# An antibody against an arginine-bearing edge of a translation initiation factor

An arginine sits in the loop between a helix and a strand of our target, a translation initiation factor from a Planctomycetota bacterium, and the starting antibody Fv gathers its heavy-chain loops around it. All structures and binding outcomes here are computed predictions, with no assay behind them.

Target: MPLDIPCPKCGSLRTCACLPPGPADTKPRVRQEVIKMRREKRGGGREIVILEGFHADVRLDDLARELKKRCGTGGTVKGPTIEIQGDHRDAIAAFLLERGFRSKRAGG

Starting antibody: VH: EVQLVQSGAEVKKPGESLKISCRGSGYSSEDSIIGWVRQMPGKGLEWMGIILVYESVIRYSPSFQGQVTISADKSINTAYLQWSSLKASDTAMYYCARVYSPGERVYVDLDYWGQGTLVTVSS VL: DIQMTQSPSSLSASVGDRVTITCRASQSVGNNLNWYQQKPGKTPKLLIYAASSLQSGVPSRFSGSGSGTDFTLTISSLQPEDFATYYCQQAGVERGASFGQGTKVEIK

Modelled complex:
Amino acid sequence: MPLDIPCPKCGSLRTCACLPPGPADTKPRVRQEVIKMRREKRGGGREIVILEGFHADVRLDDLARELKKRCGTGGTVKGPTIEIQGDHRDAIAAFLLERGFRSKRAGG
Amino acid sequence: EVQLVQSGAEVKKPGESLKISCRGSGYSSEDSIIGWVRQMPGKGLEWMGIILVYESVIRYSPSFQGQVTISADKSINTAYLQWSSLKASDTAMYYCARVYSPGERVYVDLDYWGQGTLVTVSS
Amino acid sequence: DIQMTQSPSSLSASVGDRVTITCRASQSVGNNLNWYQQKPGKTPKLLIYAASSLQSGVPSRFSGSGSGTDFTLTISSLQPEDFATYYCQQAGVERGASFGQGTKVEIK
């Protein structure tokens, strides 16, 4: 290829054969799906956002404490998830990126 | 065939506004993460900030917080860098680059770069 | 934010020389360190990610080593096309994703 070598996921720039993905093959880095932010309705018309997909080595108690402060609301850690009262997905996504996490809204 | 195509060079005067663009192609817009890097004439690379294009989530380097605006239009997989009032010290080459980070943690591995947009600000 | 300091700031070398460039982080970054090459008048190019993983399409004469705070980029036998400025970068978005000041490699 003249200037760039494409990766298999993105195809080729011209006639380039797919090359192995770069960072995705790095063993020291954790490979998990992005954090999912799922909105769920509860009794009485209340809403919560459930945060799913954290790696087991993440200290959820610390994240939940800071998230509750950031959103000005209640919340709790339930097993491998964090629940936050109210639909604060924009604020949650910004906070998670500040801590180095990528998140996506899930339609559930 | 990942490509990042930036808007053309700009010659501006102090106090003017400017918005430059970076359009990505050859990969899914849902996975699009773009970083911005400044290089002042004769100087090194400086990290400006990142945008998760689909999610519209932004993080600025502290040195650039409040100095520029990063934004995106996910419908055309395009990221933007914008000044409300340019200064002569904003004269630089501005690169966008794709951040390749498929997991829950964001690692700023800049694997494809745009060609750069030269911004010249002089009175 | 983590500061990255490269050494030397510049060097002169001949084709065929072994070239070593170092990068020091102000705090441990684990293996989250990248190296970039920028030839005069050209866009930067990713050489090495995760301290030691070679990006696709990069010649095997380039290698990276180190972890924690001290990292090394080595060019085993310098070629004419390797005259460029090299930058290290710590890859953590939450820690500033900062670049070193660069090392200019010039022909002797």
């Amino acid at each position: 290829m003249p200037l760039d070598i494409p990766c298999p996921k993105c195809g080729s720039l011209r006639t380039c054969a797919c090359l192995p993905p770069g960072p995705a093959d790095t063993k020291p880095r954790v490979r998990q799906e992005v954090i999912k932010m799922r909105r769920e309705k509860r009794g009485g018309g209340r809403e919560i956002v459930i945060l799913e997909g954290f790696h087991a080595d993440v200290r959820l108690d610390d994240l939940a404490r800071e998230l509750k402060k950031r959103c000005g609301t209640g919340g709790t850690v339930k097993g491998p998830t964090i629940e936050i009262q109210g639909d604060h997905r924009d604020a949650i996504a910004a906070f998670l990126l500040e801590r180095g996490f990528r998140s996506k809204r899930a339609g559930g | 065939e990942v490509q990042l195509v930036q808007s053309g060079a700009e010659v501006k005067k102090p106090g003017e506004s400017l918005k430059i663009s970076c359009r990505g192609s050859g990969y899914s817009s849902e996975d699009s993460i773009i970083g911005w890097v400044r290089q002042m004439p004769g100087k090194g690379l400086e990290w400006m900030g990142i945008i998760l294009v689909y999610e519209s989530v932004i993080r600025y380097s502290p040195s650039f917080q409040g100095q520029v605006t990063i934004s995106a239009d996910k419908s055309i997989n395009t990221a933007y860098l914008q000044w409300s009032s340019l200064k002569a010290s904003d004269t630089a080459m501005y690169y966008c680059a794709r951040v390749y980070s498929p997991g829950e943690r964001v690692y700023v591995d800049l694997d494809y770069w745009g060609q750069g947009t030269l911004v010249t600000v002089s009175s | 934010d983590i500061q990255m300091t490269q050494s030397p700031s510049s060097l002169s070398a001949s084709v065929g020389d072994r070239v070593t460039i170092t990068c020091r982080a102000s705090q441990s970054v684990g293996n989250n360190l990248n190296w970039y090459q920028q030839k005069p008048g050209k866009t930067p190019k990713l050489l090495i990610y995760a301290a030691s993983s070679l990006q696709s399409g990069v010649p095997s004469r380039f290698s990276g080593s180190g972890s924690g705070t001290d990292f090394t980029l080595t060019i085993s036998s310098l070629q004419p096309e390797d005259f460029a400025t090299y930058y290290c970068q710590q890859a953590g978005v939450e820690r500033g994703a900062s670049f070193g000041q660069g090392t200019k490699v010039e022909i002797k």

Numbering runs sequentially along each chain. Antibody residues are labelled heavy or light, and unlabelled ones belong to the target. That arginine is R102, which lies against heavy I33, L52 and V106 and pairs with heavy E55. Each round is compared with the baseline, the best design so far.

## CDR-H3 and its neighbours

Round 1 combines heavy P102→T, light N32→Y and light G92→Q. The proline grazes Q32, the asparagine hydrogen-bonds to R29, and the glycine has no lasting partner. The ranking is essentially unchanged, so the baseline stays. In a shifted pose, light Y32 rests on S12, while the other two new residues contribute little contact. The tyrosine may simply trade one modest interaction for another.

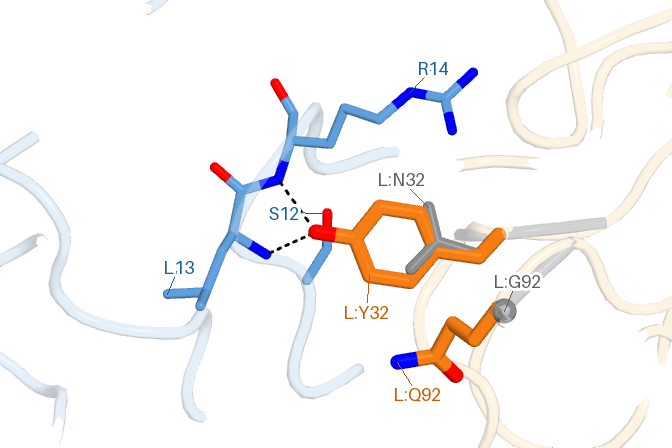
Light N32→Y and G92→Q near S12, L13 and R14, with old side chains gray, new ones orange and target residues blue. Only one of the repeated predictions is pictured each time, with dashes for its possible hydrogen bonds; the discussion ignores those that don't recur across predictions.

Round 2 makes heavy I58→V, at a residue that brushes L97, and heavy R105→K, at one lying against F101. The modelled interaction gets weaker. The valine still brushes L97, but the lysine leaves F101 and only skims R99 and G100, and heavy E55 loses its salt bridge to R102. Arginine's flat guanidinium may suit the aromatic ring better, though neither mutation is tested alone.

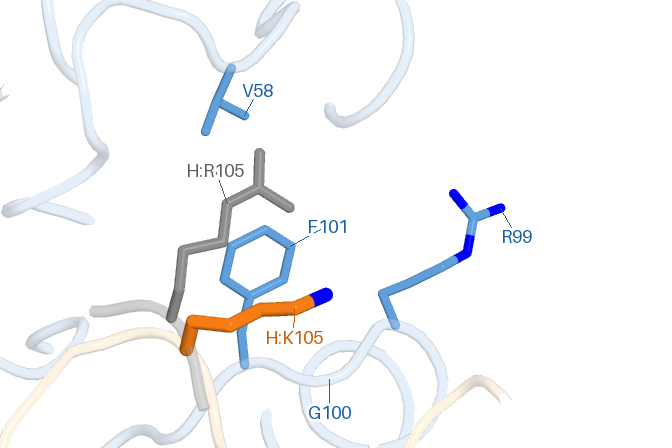
Heavy R105→K beside R99, G100 and F101.

Round 3 tries heavy V106→M alone. The valine sits against G100 and R102, with a main-chain hydrogen bond to G100. This is a predicted loss. Methionine keeps that bond and reaches L97, but the pose moves and R102 parts from heavy L52 and E55. The long, unbranched side chain probably disturbs the packing around the arginine.

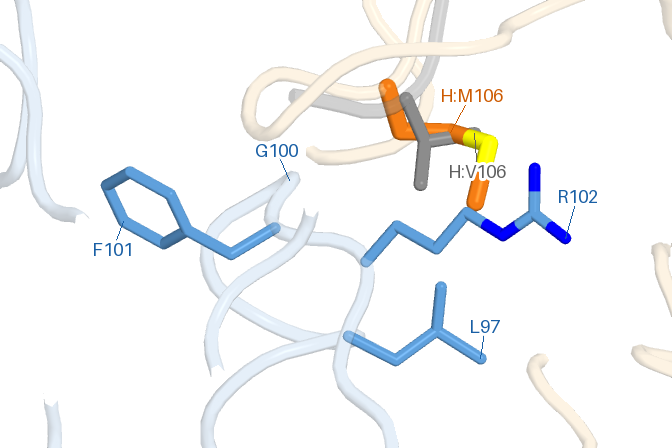
Heavy V106→M among L97, G100, F101 and R102.

Round 4 introduces heavy I33→D, L52→D and Y107→D. The old side chains contact R102, both L97 and R102, and R29, respectively. The variant ranks far lower, and the model cannot place it reliably. Acids might seem natural partners for arginines, but these probably remove needed nonpolar packing and crowd negative charge into already acidic loops.

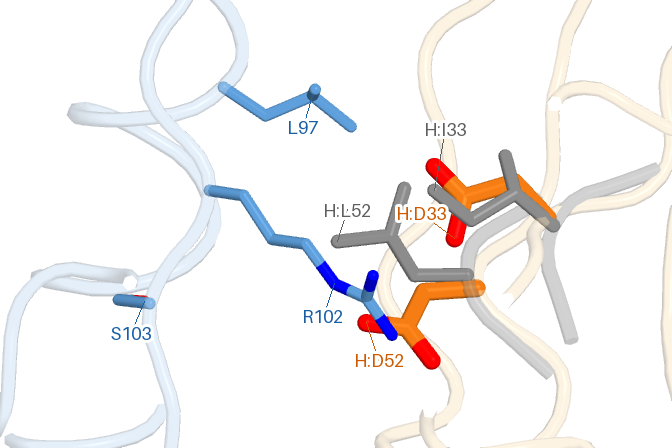
Heavy L52→D and I33→D near L97, R102 and S103, overlaid on the baseline pose.

## The light chain and the target's N-terminal region

Round 5 makes light Y49→R, at a framework position with no persistent target contact. The modelled interaction gets stronger, and this becomes the baseline. The arginine forms a salt bridge with D4, and as the pose adjusts, heavy D109 pairs with R14 and heavy P102 meets L13. Recruiting the N-terminal region is the likely benefit.

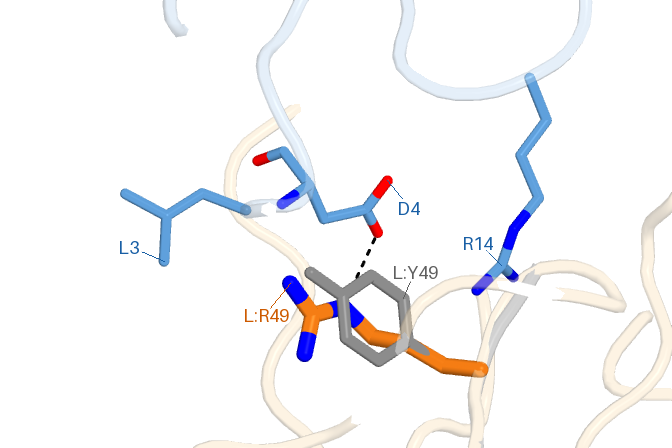
Light Y49→R with L3, D4 and R14.

Round 6 brings light N34→W, Q55→Y and E94→Y. The asparagine just reaches R14, the glutamine has no regular partner, and the glutamate lies on R99 and G100. The result is far inferior by the score, with no trustworthy pose. The added aromatic bulk may not fit, but no contacts are available to single out a cause.

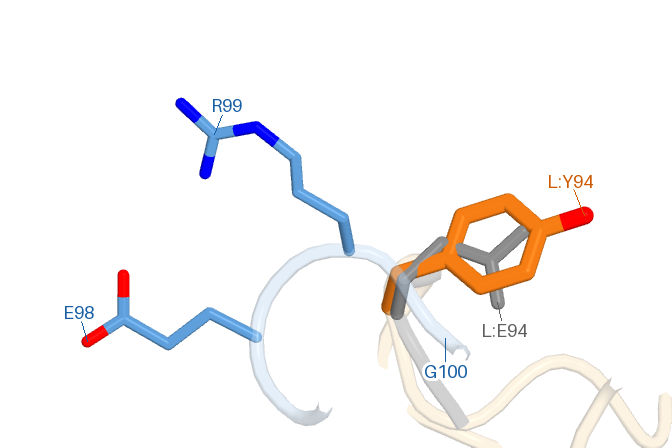
Light E94→Y near E98, R99 and G100, overlaid on the baseline pose.

Round 7 pairs light A50→W, where the alanine grazes R14, with light L54→A, where the leucine is clear of the target. It ranks lower. Neither replacement finds a stable contact, and the interactions with D4, L13 and R14 gained in round 5 disappear. Tryptophan plausibly displaces that segment, although losing the leucine could also alter the loop.

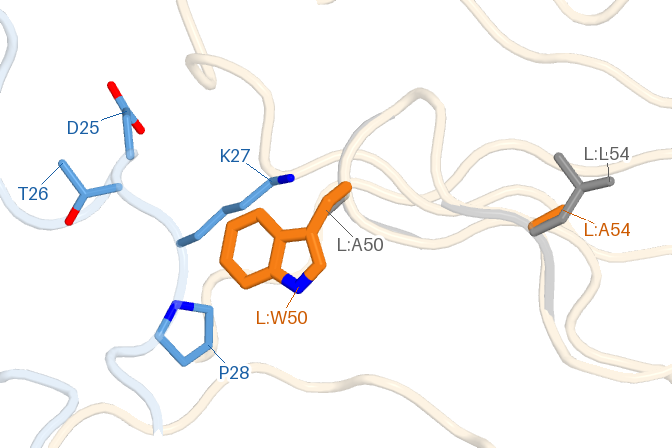
Light A50→W and L54→A, with target residues D25, T26, K27 and P28.

## The tip of CDR-H3

Round 8 tests heavy E104→Q, heavy V106→I and light S53→K. The glutamate touches I35 and bonds to R102 through the main chain, the valine meets G100 and R102, and the serine has no steady partner. A predicted gain follows, and all three are carried forward. Heavy Q104 hydrogen-bonds to the backbone of E33, G53 and H55, heavy I106 adds packing on F101, and light K53 pairs with D4. An amide can donate hydrogen bonds to backbone carbonyls where a carboxylate cannot, which may explain part of the gain.

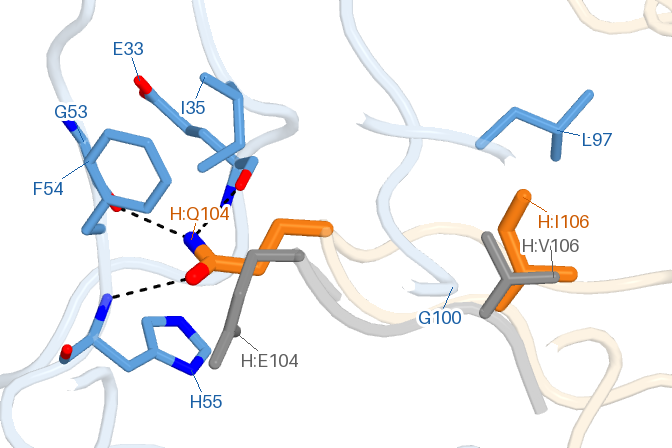
Heavy E104→Q and V106→I with E33, I35, G53, F54, H55 and G100.

Round 9 makes heavy R59→T, S101→K and R105→F. Heavy R59 lies along L97 and E98, heavy S101 has a backbone hydrogen bond with R102, and heavy R105 pairs with D57 while touching F101. The modelled interaction weakens. The threonine keeps only L97, the lysine bonds to the E33 backbone, and the phenylalanine packs against P6 and R99 through F101. That new packing apparently cannot repay the combined losses, which include the D57 salt bridge.

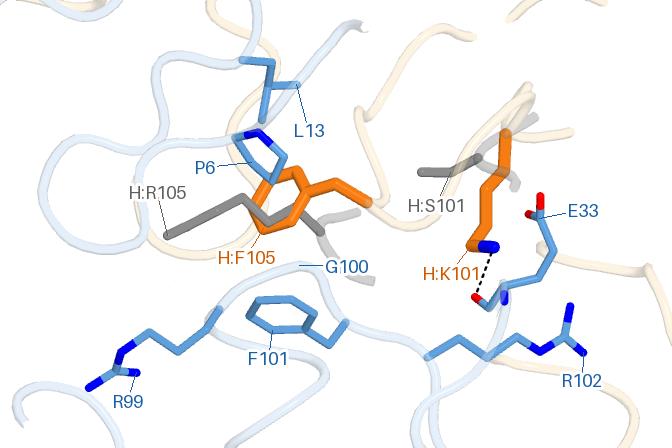
Heavy R105→F and S101→K near P6, E33, F101 and R102.

## CDR-L3 at the end of the helix

Round 10 mutates light V93→I and E94→R. The valine only skims L97 and G100, and the glutamate rests on R99 and G100. The pair is superior by the score and enters the baseline. The isoleucine settles on L97, while the arginine engages E98 through a salt bridge and a main-chain hydrogen bond. Together these seem to outweigh placing a positive charge near R99.

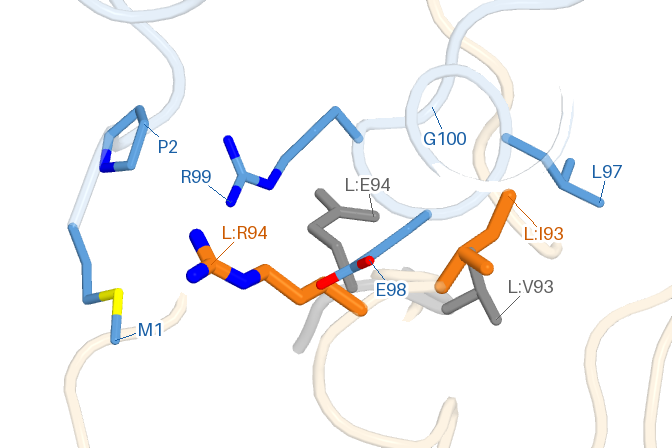
Light E94→R and V93→I against L97, E98, R99 and G100.

## Along CDR-H3 and around R102

Round 11 is the reversion heavy Q104→E. The glutamine bonds to the G53 and H55 backbone and lies against F54, H55 and F101. The predicted loss is large. Glutamate still packs here, but lacks those hydrogen bonds and sits close to the acidic E33. This isolated change supports the idea that the site needs a neutral donor.

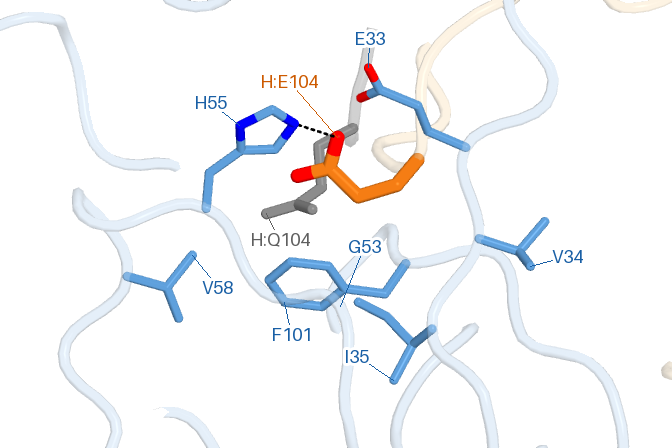
Heavy Q104→E among E33, I35, G53, H55 and F101.

Round 12 tries heavy G103→Y, where the glycine makes backbone hydrogen bonds with Q32 and E33. The modelled interaction gets much weaker. Tyrosine reaches L19 and keeps the Q32 bond, but the pose shifts and the E33 bond goes. Glycine probably allows a close approach or backbone conformation that tyrosine cannot match.

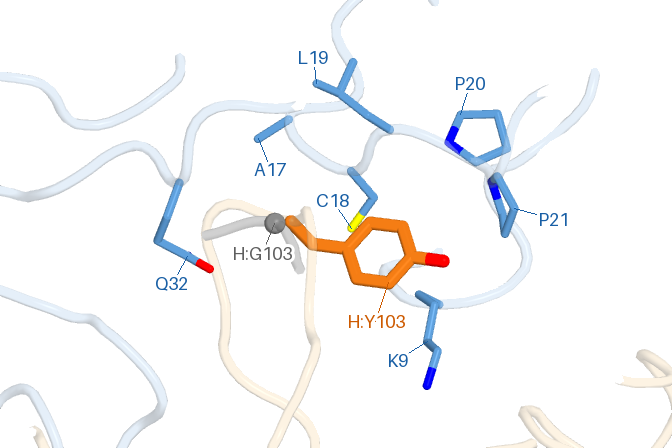
Heavy G103→Y near L19 and Q32.

In round 13, heavy Y107→F removes the hydroxyl from a residue that bonds to the L13 backbone and lies on R14. The ranking holds about level, and the baseline is retained. Phenylalanine keeps the R14 contact without the hydrogen bond, suggesting that the ring matters more than the hydroxyl.

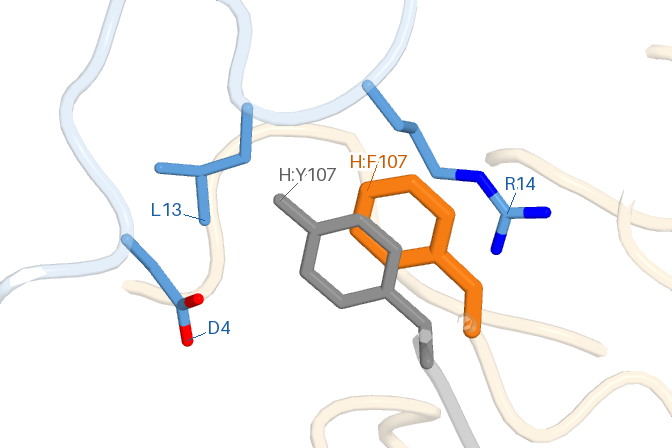
Heavy Y107→F beside L13 and R14.

Round 14 couples heavy I58→T, at the fringe of L97, with heavy I106→L, whose isoleucine contacts Q32, G100 and R102. There is no clear predicted change, and neither is kept. The threonine stays peripheral, and the leucine holds Q32 and G100 but lets go of R102. Contacts gained elsewhere, with D4, L13 and V30, may compensate.

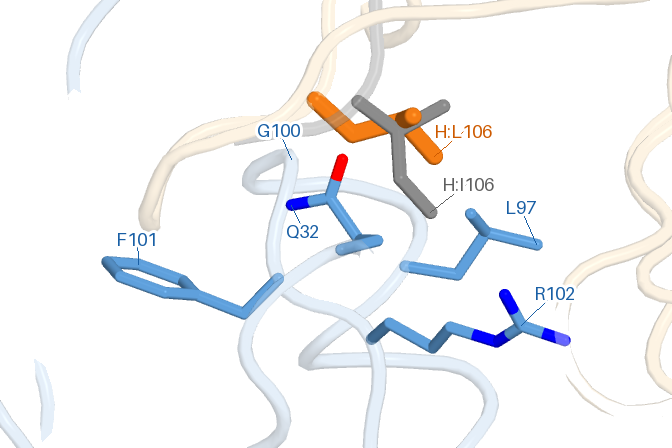
Heavy I106→L among Q32, G100, F101 and R102.

Round 15 applies heavy I33→H, L52→N and Q104→N. The first two residues flank R102, the leucine also covering L97, and the glutamine bonds to G53 and H55. The variant ranks far lower and yields no dependable pose. As in round 4, polar groups replace the nonpolar seat for R102, and asparagine may also be too short to do the glutamine's job.

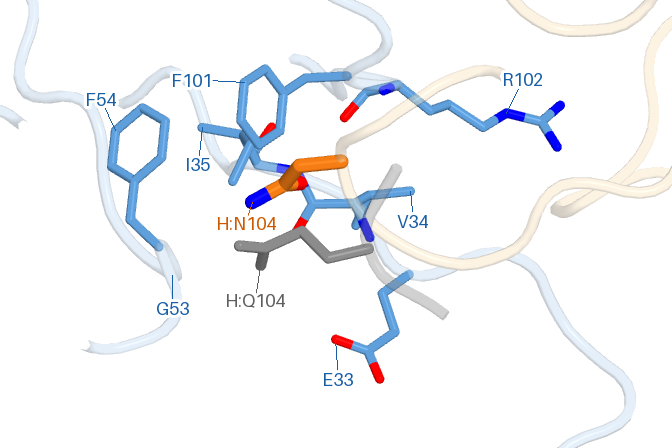
Heavy Q104→N near E33, G53, F54 and F101, overlaid on the baseline pose.

## What the target wants

The best design is the one from round 10, carrying heavy E104→Q and V106→I with light Y49→R, S53→K, V93→I and E94→R. It ranks far above the start, with a confidently predicted interface.

Final antibody: VH: EVQLVQSGAEVKKPGESLKISCRGSGYSSEDSIIGWVRQMPGKGLEWMGIILVYESVIRYSPSFQGQVTISADKSINTAYLQWSSLKASDTAMYYCARVYSPGQRIYVDLDYWGQGTLVTVSS VL: DIQMTQSPSSLSASVGDRVTITCRASQSVGNNLNWYQQKPGKTPKLLIRAASKLQSGVPSRFSGSGSGTDFTLTISSLQPEDFATYYCQQAGIRRGASFGQGTKVEIK

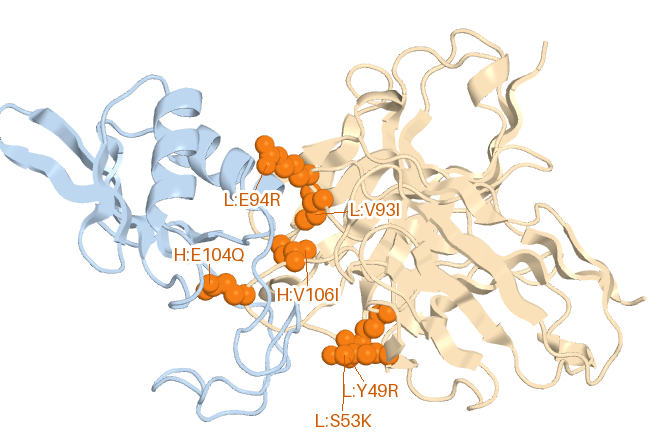
The final complex, with the target pale blue, the antibody pale orange and mutated side chains as orange spheres.

The predictions favor a CDR-H3 that engages the target's backbone, with glycine at heavy 103, glutamine at heavy 104 and a branched aliphatic residue at heavy 106. Arginine is preferred at heavy 105, though only on evidence from combined mutations, and either tyrosine or phenylalanine serves at heavy 107, against R14.

Around R102 and L97 they favor nonpolar packing from heavy I33, heavy L52 and light I93, edged by salt bridges from heavy E55 to R102 and from heavy R59 and light R94 to E98. Positive charge near D4 also appears useful, although its source varies: in the final model heavy R105 supplies it, rather than light R49 or K53.

The predictions argue against an acid at heavy 104, bulk at heavy 103 and methionine at heavy 106. Less directly, they also disfavor polar residues at heavy 33 and 52, and large aromatics added to the light-chain face.